Client: Which surface of the target does this minibinder cover?

Consultant: The target is a FeoC-like transcriptional regulator from Psychromonas. The binder lays two helices across a largely hydrophobic helical patch with charged edges, and over a neighbouring loop.

Client: Here is the target sequence: MILQSLSDYIEKSRRVKEETLLKHFRLSSEGLQPMMAVLLKRGKIHKTINQRGKNIPPEIFYSWSENAQIPTLTVV

And here is the starting binder, 75 residues long: SNPLVEARIRATTERLLNAVERGFRGFYEDQFEELKAKYGGSLSDAQLRRIVRRQIRADMQEFKRDILDLFRAAQ

Predicted structure:
Amino acid sequence: MILQSLSDYIEKSRRVKEETLLKHFRLSSEGLQPMMAVLLKRGKIHKTINQRGKNIPPEIFYSWSENAQIPTLTVV
Amino acid sequence: SNPLVEARIRATTERLLNAVERGFRGFYEDQFEELKAKYGGSLSDAQLRRIVRRQIRADMQEFKRDILDLFRAAQ
């Protein structure tokens, strides 16, 4: 199942860039976003957004946490 | 529950399911190639495609339930 495959990969990787998920699973960003919304709601994965500047696209990361229940937004 | 809200949730859910299915085309092509590498001597391409299509259908049904629950919890 694709949701379990995403979850297992993030658990194994501990922290992964969204770009890496897209490449590994051969997904589009449009397809990934609803799947990640479901997984984030489950509370084991949290999303971090690394803002790099006004004209630079942000980096999006997903991290596995054994006790995370609230997504964390990070700005650099 | 409000019928207008329910209609909007269902319409949005259908849009998202279509986006998910489109966005996962590469994943399911990889699944087909893996099956073909393992079973291509025993099963035709048509039989392998039917297996993958069944998996797509099952995944979309499971995901539809999760998305509906997510939207209903948010209203």
């Amino acid at each position: 199942m694709i949701l379990q495959s995403l979850s297992d990969y993030i658990e194994k990787s501990r922290r992964v860039k969204e770009e890496t998920l897209l490449k590994h699973f051969r997904l589009s960003s449009e397809g990934l976003q609803p799947m990640m919304a479901v997984l984030l709601k489950r509370g084991k994965i949290h999303k971090t957004i690394n803002q790099r500047g006004k004209n630079i696209p942000p980096e999006i990361f997903y991290s596995w946490s054994e006790n995370a229940q609230i997504p964390t937004l990070t700005v650099v | 529950s409000n019928p207008l809200v329910e209609a909007r949730i269902r319409a949005t859910t259908e849009r998202l399911l279509n986006a998910v299915e489109r966005g996962f085309r590469g994943f399911y092509e990889d699944q087909f190639e893996e099956l073909k590498a393992k079973y291509g001597g025993s099963l035709s391409d048509a039989q392998l495609r039917r297996i993958v299509r069944r998996q797509i259908r099952a995944d979309m049904q499971e995901f539809k339930r999760d998305i509906l629950d997510l939207f209903r919890a948010a209203q």

How do they fit together?

Consultant: The structures and binding outcomes here are all predictions, with no measured affinities behind them. The binder's first helix runs past the target's P34 and E30 toward F25 and the loop from R26 to S28. Its second helix covers the target's M1, I2 and L3, along with the helical face from P34 to R42.

Client: What does A19I do in the binder's first helix?

Consultant: Predicted affinity increases, and this variant becomes the current lead. Both alanine and isoleucine rest against the target's E30. The partner is the same, so the larger, branched side chain probably covers the nonpolar stem of that glutamate more fully.

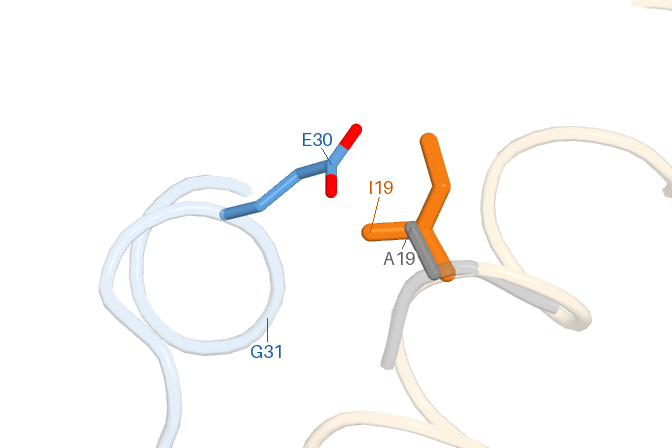
Binder edit A19I beside target E30 and G31, with the old side chain in gray, the new one in orange and target residues in blue. Only one of the repeated predictions is pictured each time, with dashes for its possible hydrogen bonds; some don't hold up in repeat predictions, and the text doesn't count them.

Client: And I67L, in the second helix?

Consultant: It comes out ahead in the prediction, so L67 joins I19 in the current lead. Isoleucine sits against the target's V38, whereas leucine only grazes P34 and V38 in this model. Those lighter contacts don't explain the gain.

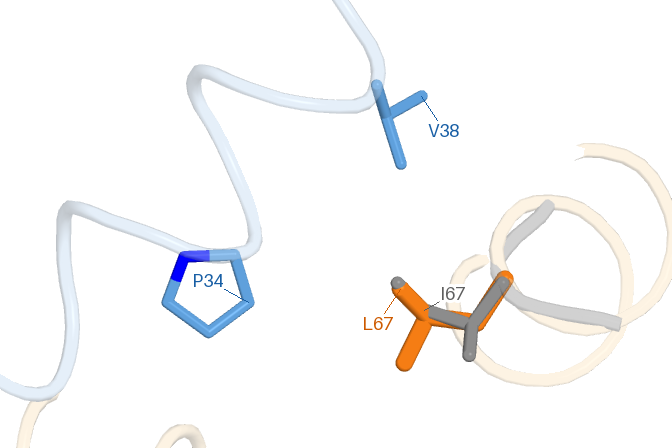
Binder edit I67L with target P34 and V38.

Client: How does A58L fare in that same helix?

Consultant: Predicted affinity is about the same, and A58 stays. Alanine just brushes the target's M1, and leucine finds no lasting partner. The added hydrophobic bulk seems to have nothing to cover.

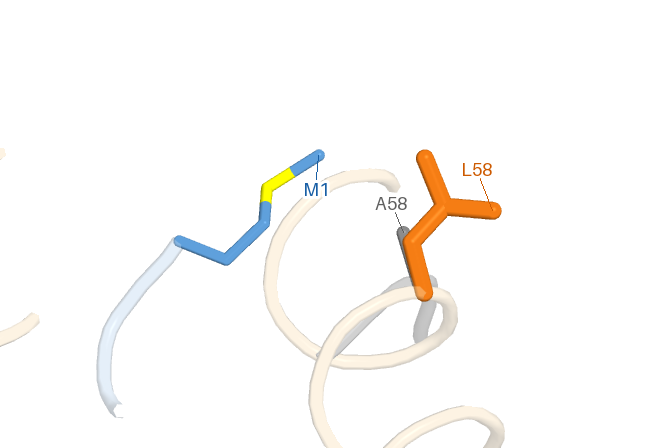
Binder edit A58L near target M1.

Client: What about L16M, in the first helix?

Consultant: The variant is level with the current lead in the prediction, so leucine remains. Either side chain lies against the target's P34, which suggests that the proline ring is served equally well by both nonpolar shapes.

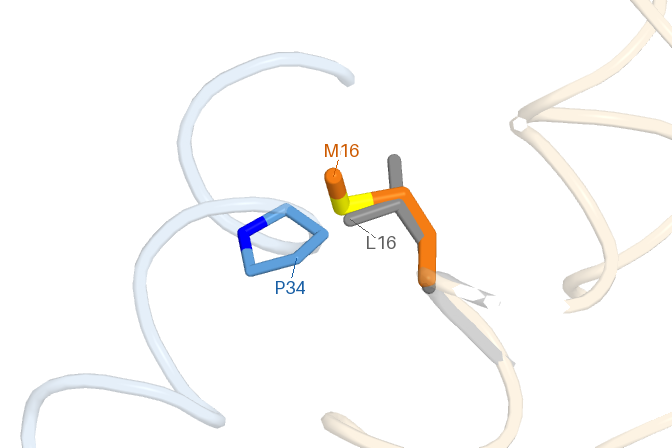
Binder edit L16M with target P34.

Client: What happens with F63I, in the second helix?

Consultant: This is a better predicted binder, and the edit is carried forward. Phenylalanine contacts the target's L3, P34, M35 and V38, while isoleucine keeps only L3 and M35. Nearby, the binder's D59 gains a hydrogen bond to the backbone of target I2. The binder's E62 leaves target M1 to lie against L3 and form a salt bridge with R42. A smaller hydrophobic side chain may let the helix settle where its polar neighbours can pair up.

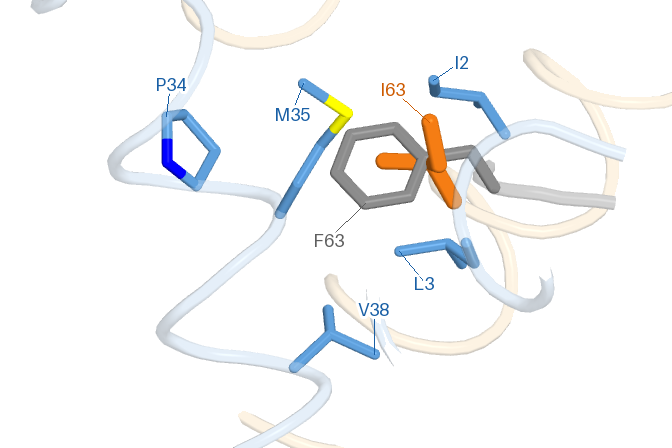
Binder edit F63I among target I2, L3, P34, M35 and V38.

Client: How does D30S compare, in the first helix?

Consultant: There is little change in predicted affinity, and the current lead keeps D30. Aspartate lies against the target's R26 and forms a salt bridge with it, while serine offers a hydrogen bond instead. A neutral polar partner appears to be enough here.

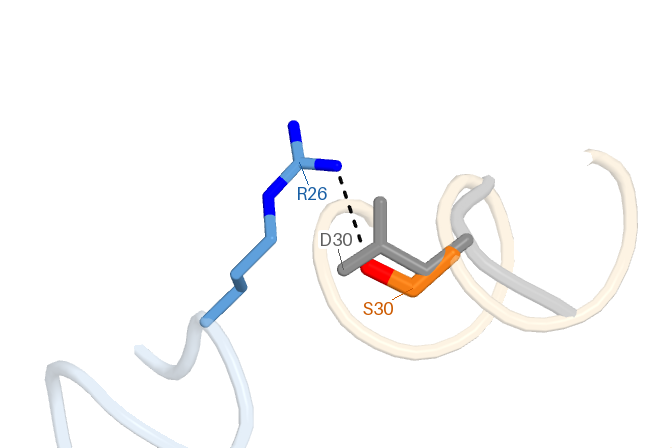
Binder edit D30S beside target R26.

Client: And E62Y, in the second helix?

Consultant: It roughly ties in the prediction, so E62 stays. Tyrosine gives up glutamate's contact with target L3 and its salt bridge to R42, and leans on M1 instead. The new contact may offset the loss, or the salt bridge may be worth little.

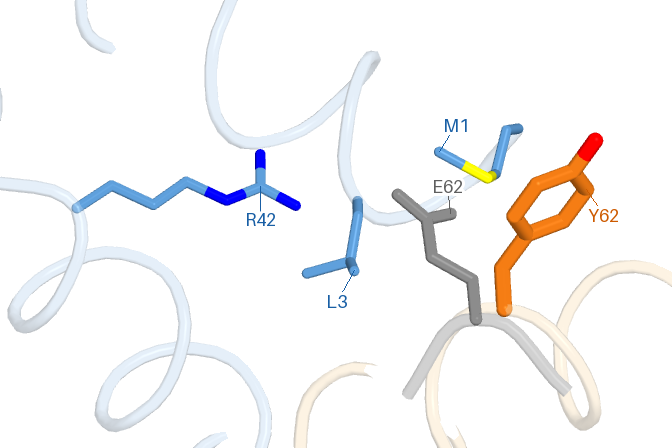
Binder edit E62Y with target M1, L3 and R42.

Client: What does F24A do in the first helix?

Consultant: Predicted affinity increases, and the current lead now carries A24 with I19, I63 and L67. Phenylalanine presses against the target's I2 and M35, whereas alanine only skims I2 and L27. The contacts alone don't account for the improvement. One possibility is that the ring crowds the interface, so that removing it lets the surfaces meet more comfortably.

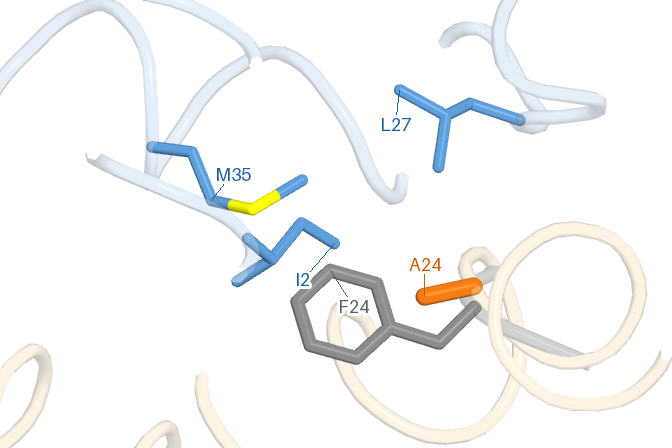
Binder edit F24A with target I2, L27 and M35.

Client: What about D66G, in the second helix?

Consultant: Predicted binding is essentially unchanged, and D66 is retained. Aspartate rests on the target's V38 and pairs with the charge of R42, while glycine hardly reaches V38. The backbone hydrogen bond between binder F27 and target F25 also disappears. These interactions seem dispensable in this setting, even though glycine generally also makes a helix less stable.

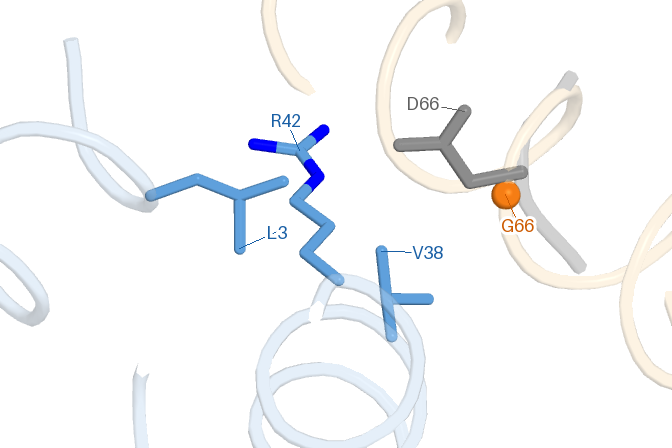
Binder edit D66G with target L3, V38 and R42.

Client: How does G26Q fare in the first helix?

Consultant: It comes out about even in the prediction and is not adopted. Glycine hydrogen-bonds to the target's R26 through its backbone, while glutamine both hydrogen-bonds to that arginine and lies against it. However, binder F27 loses its backbone hydrogen bonds with target F25 and R26, and binder E29 loses its salt bridge to R26. The gains and losses may cancel.

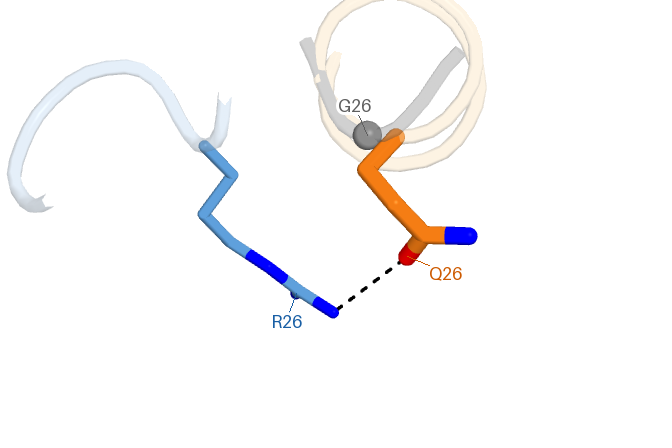
Binder edit G26Q beside target R26.

Client: And V20A, in the same helix?

Consultant: Predicted affinity holds about steady, so valine stays. Valine touches the target's P34 and M35, but alanine reaches only P34. Binder I63 also loses target M35, and binder F27 loses its contact with S5 and its backbone bond to F25. The contacts don't show why this thinner packing is tolerated.

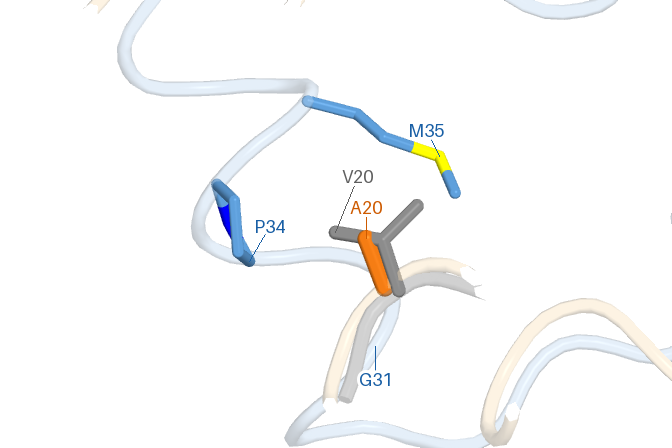
Binder edit V20A with target G31, P34 and M35.

Client: What happens with F27R, further along that helix?

Consultant: It is neither a better nor a poorer predicted binder, and F27 remains. Arginine preserves the packing against target I2 and F25 and the backbone bond with R26. It hydrogen-bonds to S5, which the ring simply touches, and loses the backbone bond with F25. Its long aliphatic stem probably stands in for the ring.

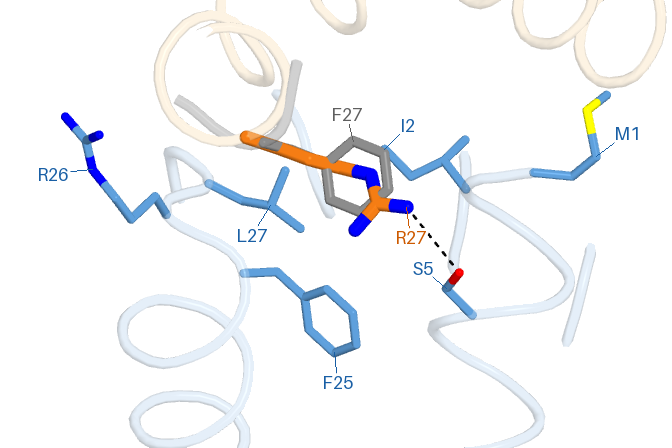
Binder edit F27R among target M1, I2, S5, F25, R26 and L27.

Client: What does D30S do now that the current lead carries A24?

Consultant: Again the prediction is about level, and aspartate is kept. A serine hydrogen bond replaces the packing and salt bridge with target R26, and this time binder G26 also loses its backbone bond to that arginine. In neither background does the negative charge look necessary.

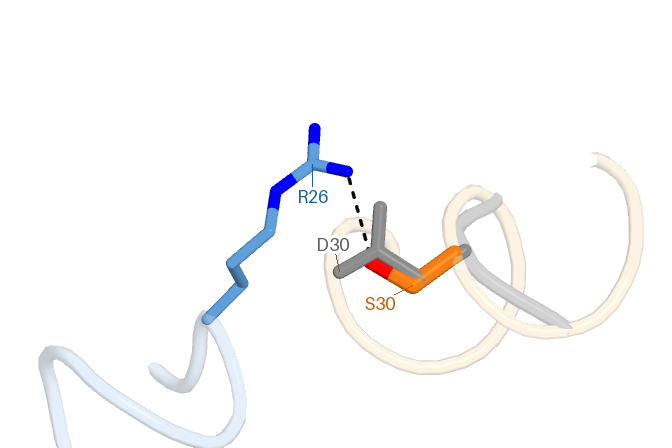
Binder edit D30S with target R26.

Client: How about G26D, also in the first helix?

Consultant: Predicted affinity hardly moves, so glycine stays. In place of glycine's backbone bond, aspartate lies against the target's R26 and forms a salt bridge. Meanwhile binder F27 loses its contact with target S5 and its backbone bonds with F25 and R26. As with glutamine, a side chain here seems to gain its contacts at a neighbour's expense.

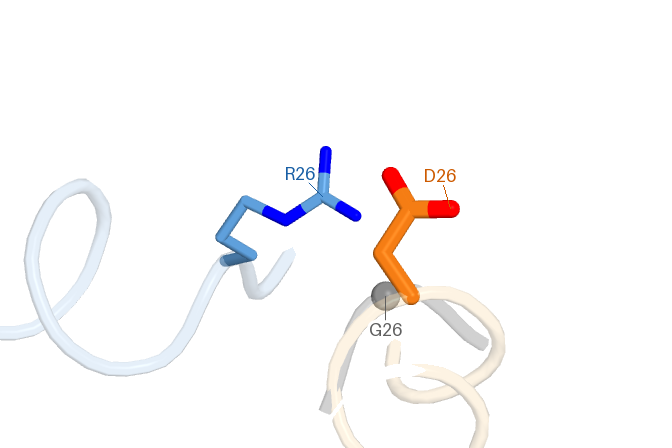
Binder edit G26D beside target R26.

Client: And A58K, in the second helix?

Consultant: This is a comparable predicted binder, and the current lead is unchanged. Lysine loses alanine's faint touch on target M1 and makes no consistent contact, although binder D59 gains a hydrogen bond to the M1 backbone. Together with the leucine variant, this suggests that position 58 contributes little to the interface.

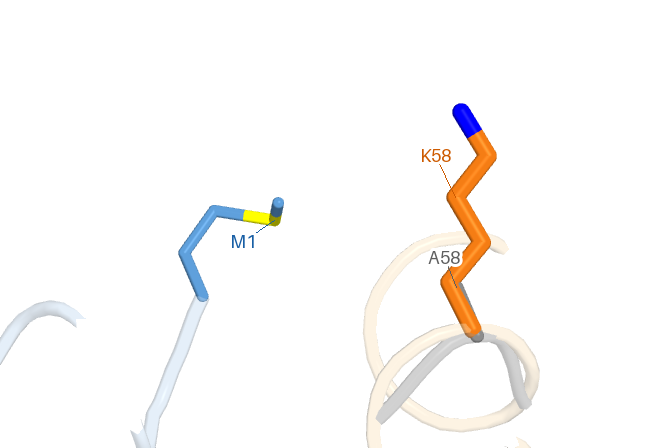
Binder edit A58K near target M1.

Client: What does V20L do in the first helix?

Consultant: It comes out neither ahead nor behind in the prediction, and V20 is kept. Leucine holds on to the target's M35 but trades P34 for G31. With alanine also tolerated, this site appears to accept nonpolar side chains of several sizes.

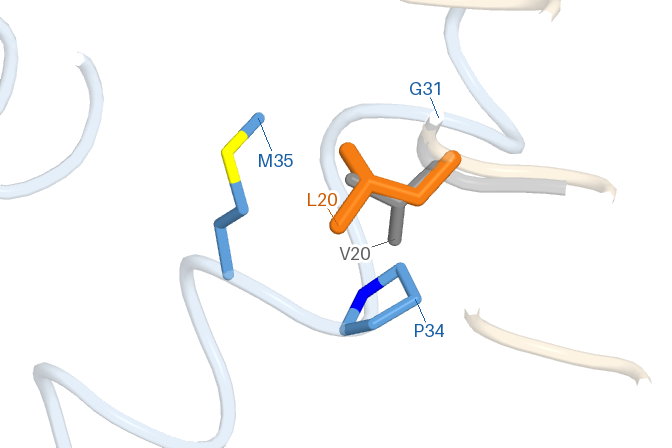
Binder edit V20L with target G31, P34 and M35.

Client: Which design is best overall?

Consultant: The one combining A19I, F24A, F63I and I67L. It is a far better predicted binder than the start, and its interface is modelled with confidence. Its sequence is: SNPLVEARIRATTERLLNIVERGARGFYEDQFEELKAKYGGSLSDAQLRRIVRRQIRADMQEIKRDLLDLFRAAQ

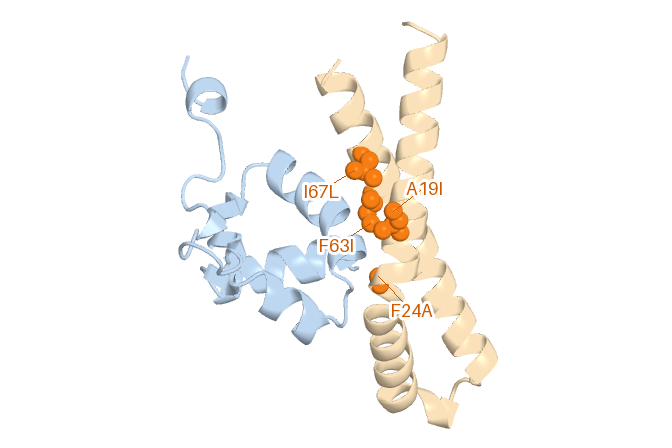
The whole final complex, with the target in pale blue, the binder in pale orange and the side chains that differ from the start as orange spheres.

Client: So what does this target want from a binder?

Consultant: The predictions favor aliphatic side chains over its helical patch. On the binder's first helix, L16 and V20 cover target P34, V20 also meets M35, and isoleucine is preferred to alanine at 19, against E30. On the second, I63 meets target L3 and M35, L67 rests on P34 and V38 in the final model, and L70 covers A37 and K41. Avoid phenylalanine at 24 and 63, where alanine and isoleucine respectively do better despite touching less.

Around that core, the backbones of binder G23, G26 and F27 hydrogen-bond to the target stretch from F25 to S28, and position 27 covers I2 and F25 with either a ring or a long side chain. Binder D59 bonds to the backbone of target I2, while E29 and D30 face target R26, and E62 and D66 face R42. Acidic residues suit those arginines, but the ones at 30, 62 and 66 can each be replaced with little predicted cost. The larger side chains tried at 20, 26 and 58 bring no predicted benefit, so the predictions favor adjusting the fit of the hydrophobic core over adding contacts at its edge.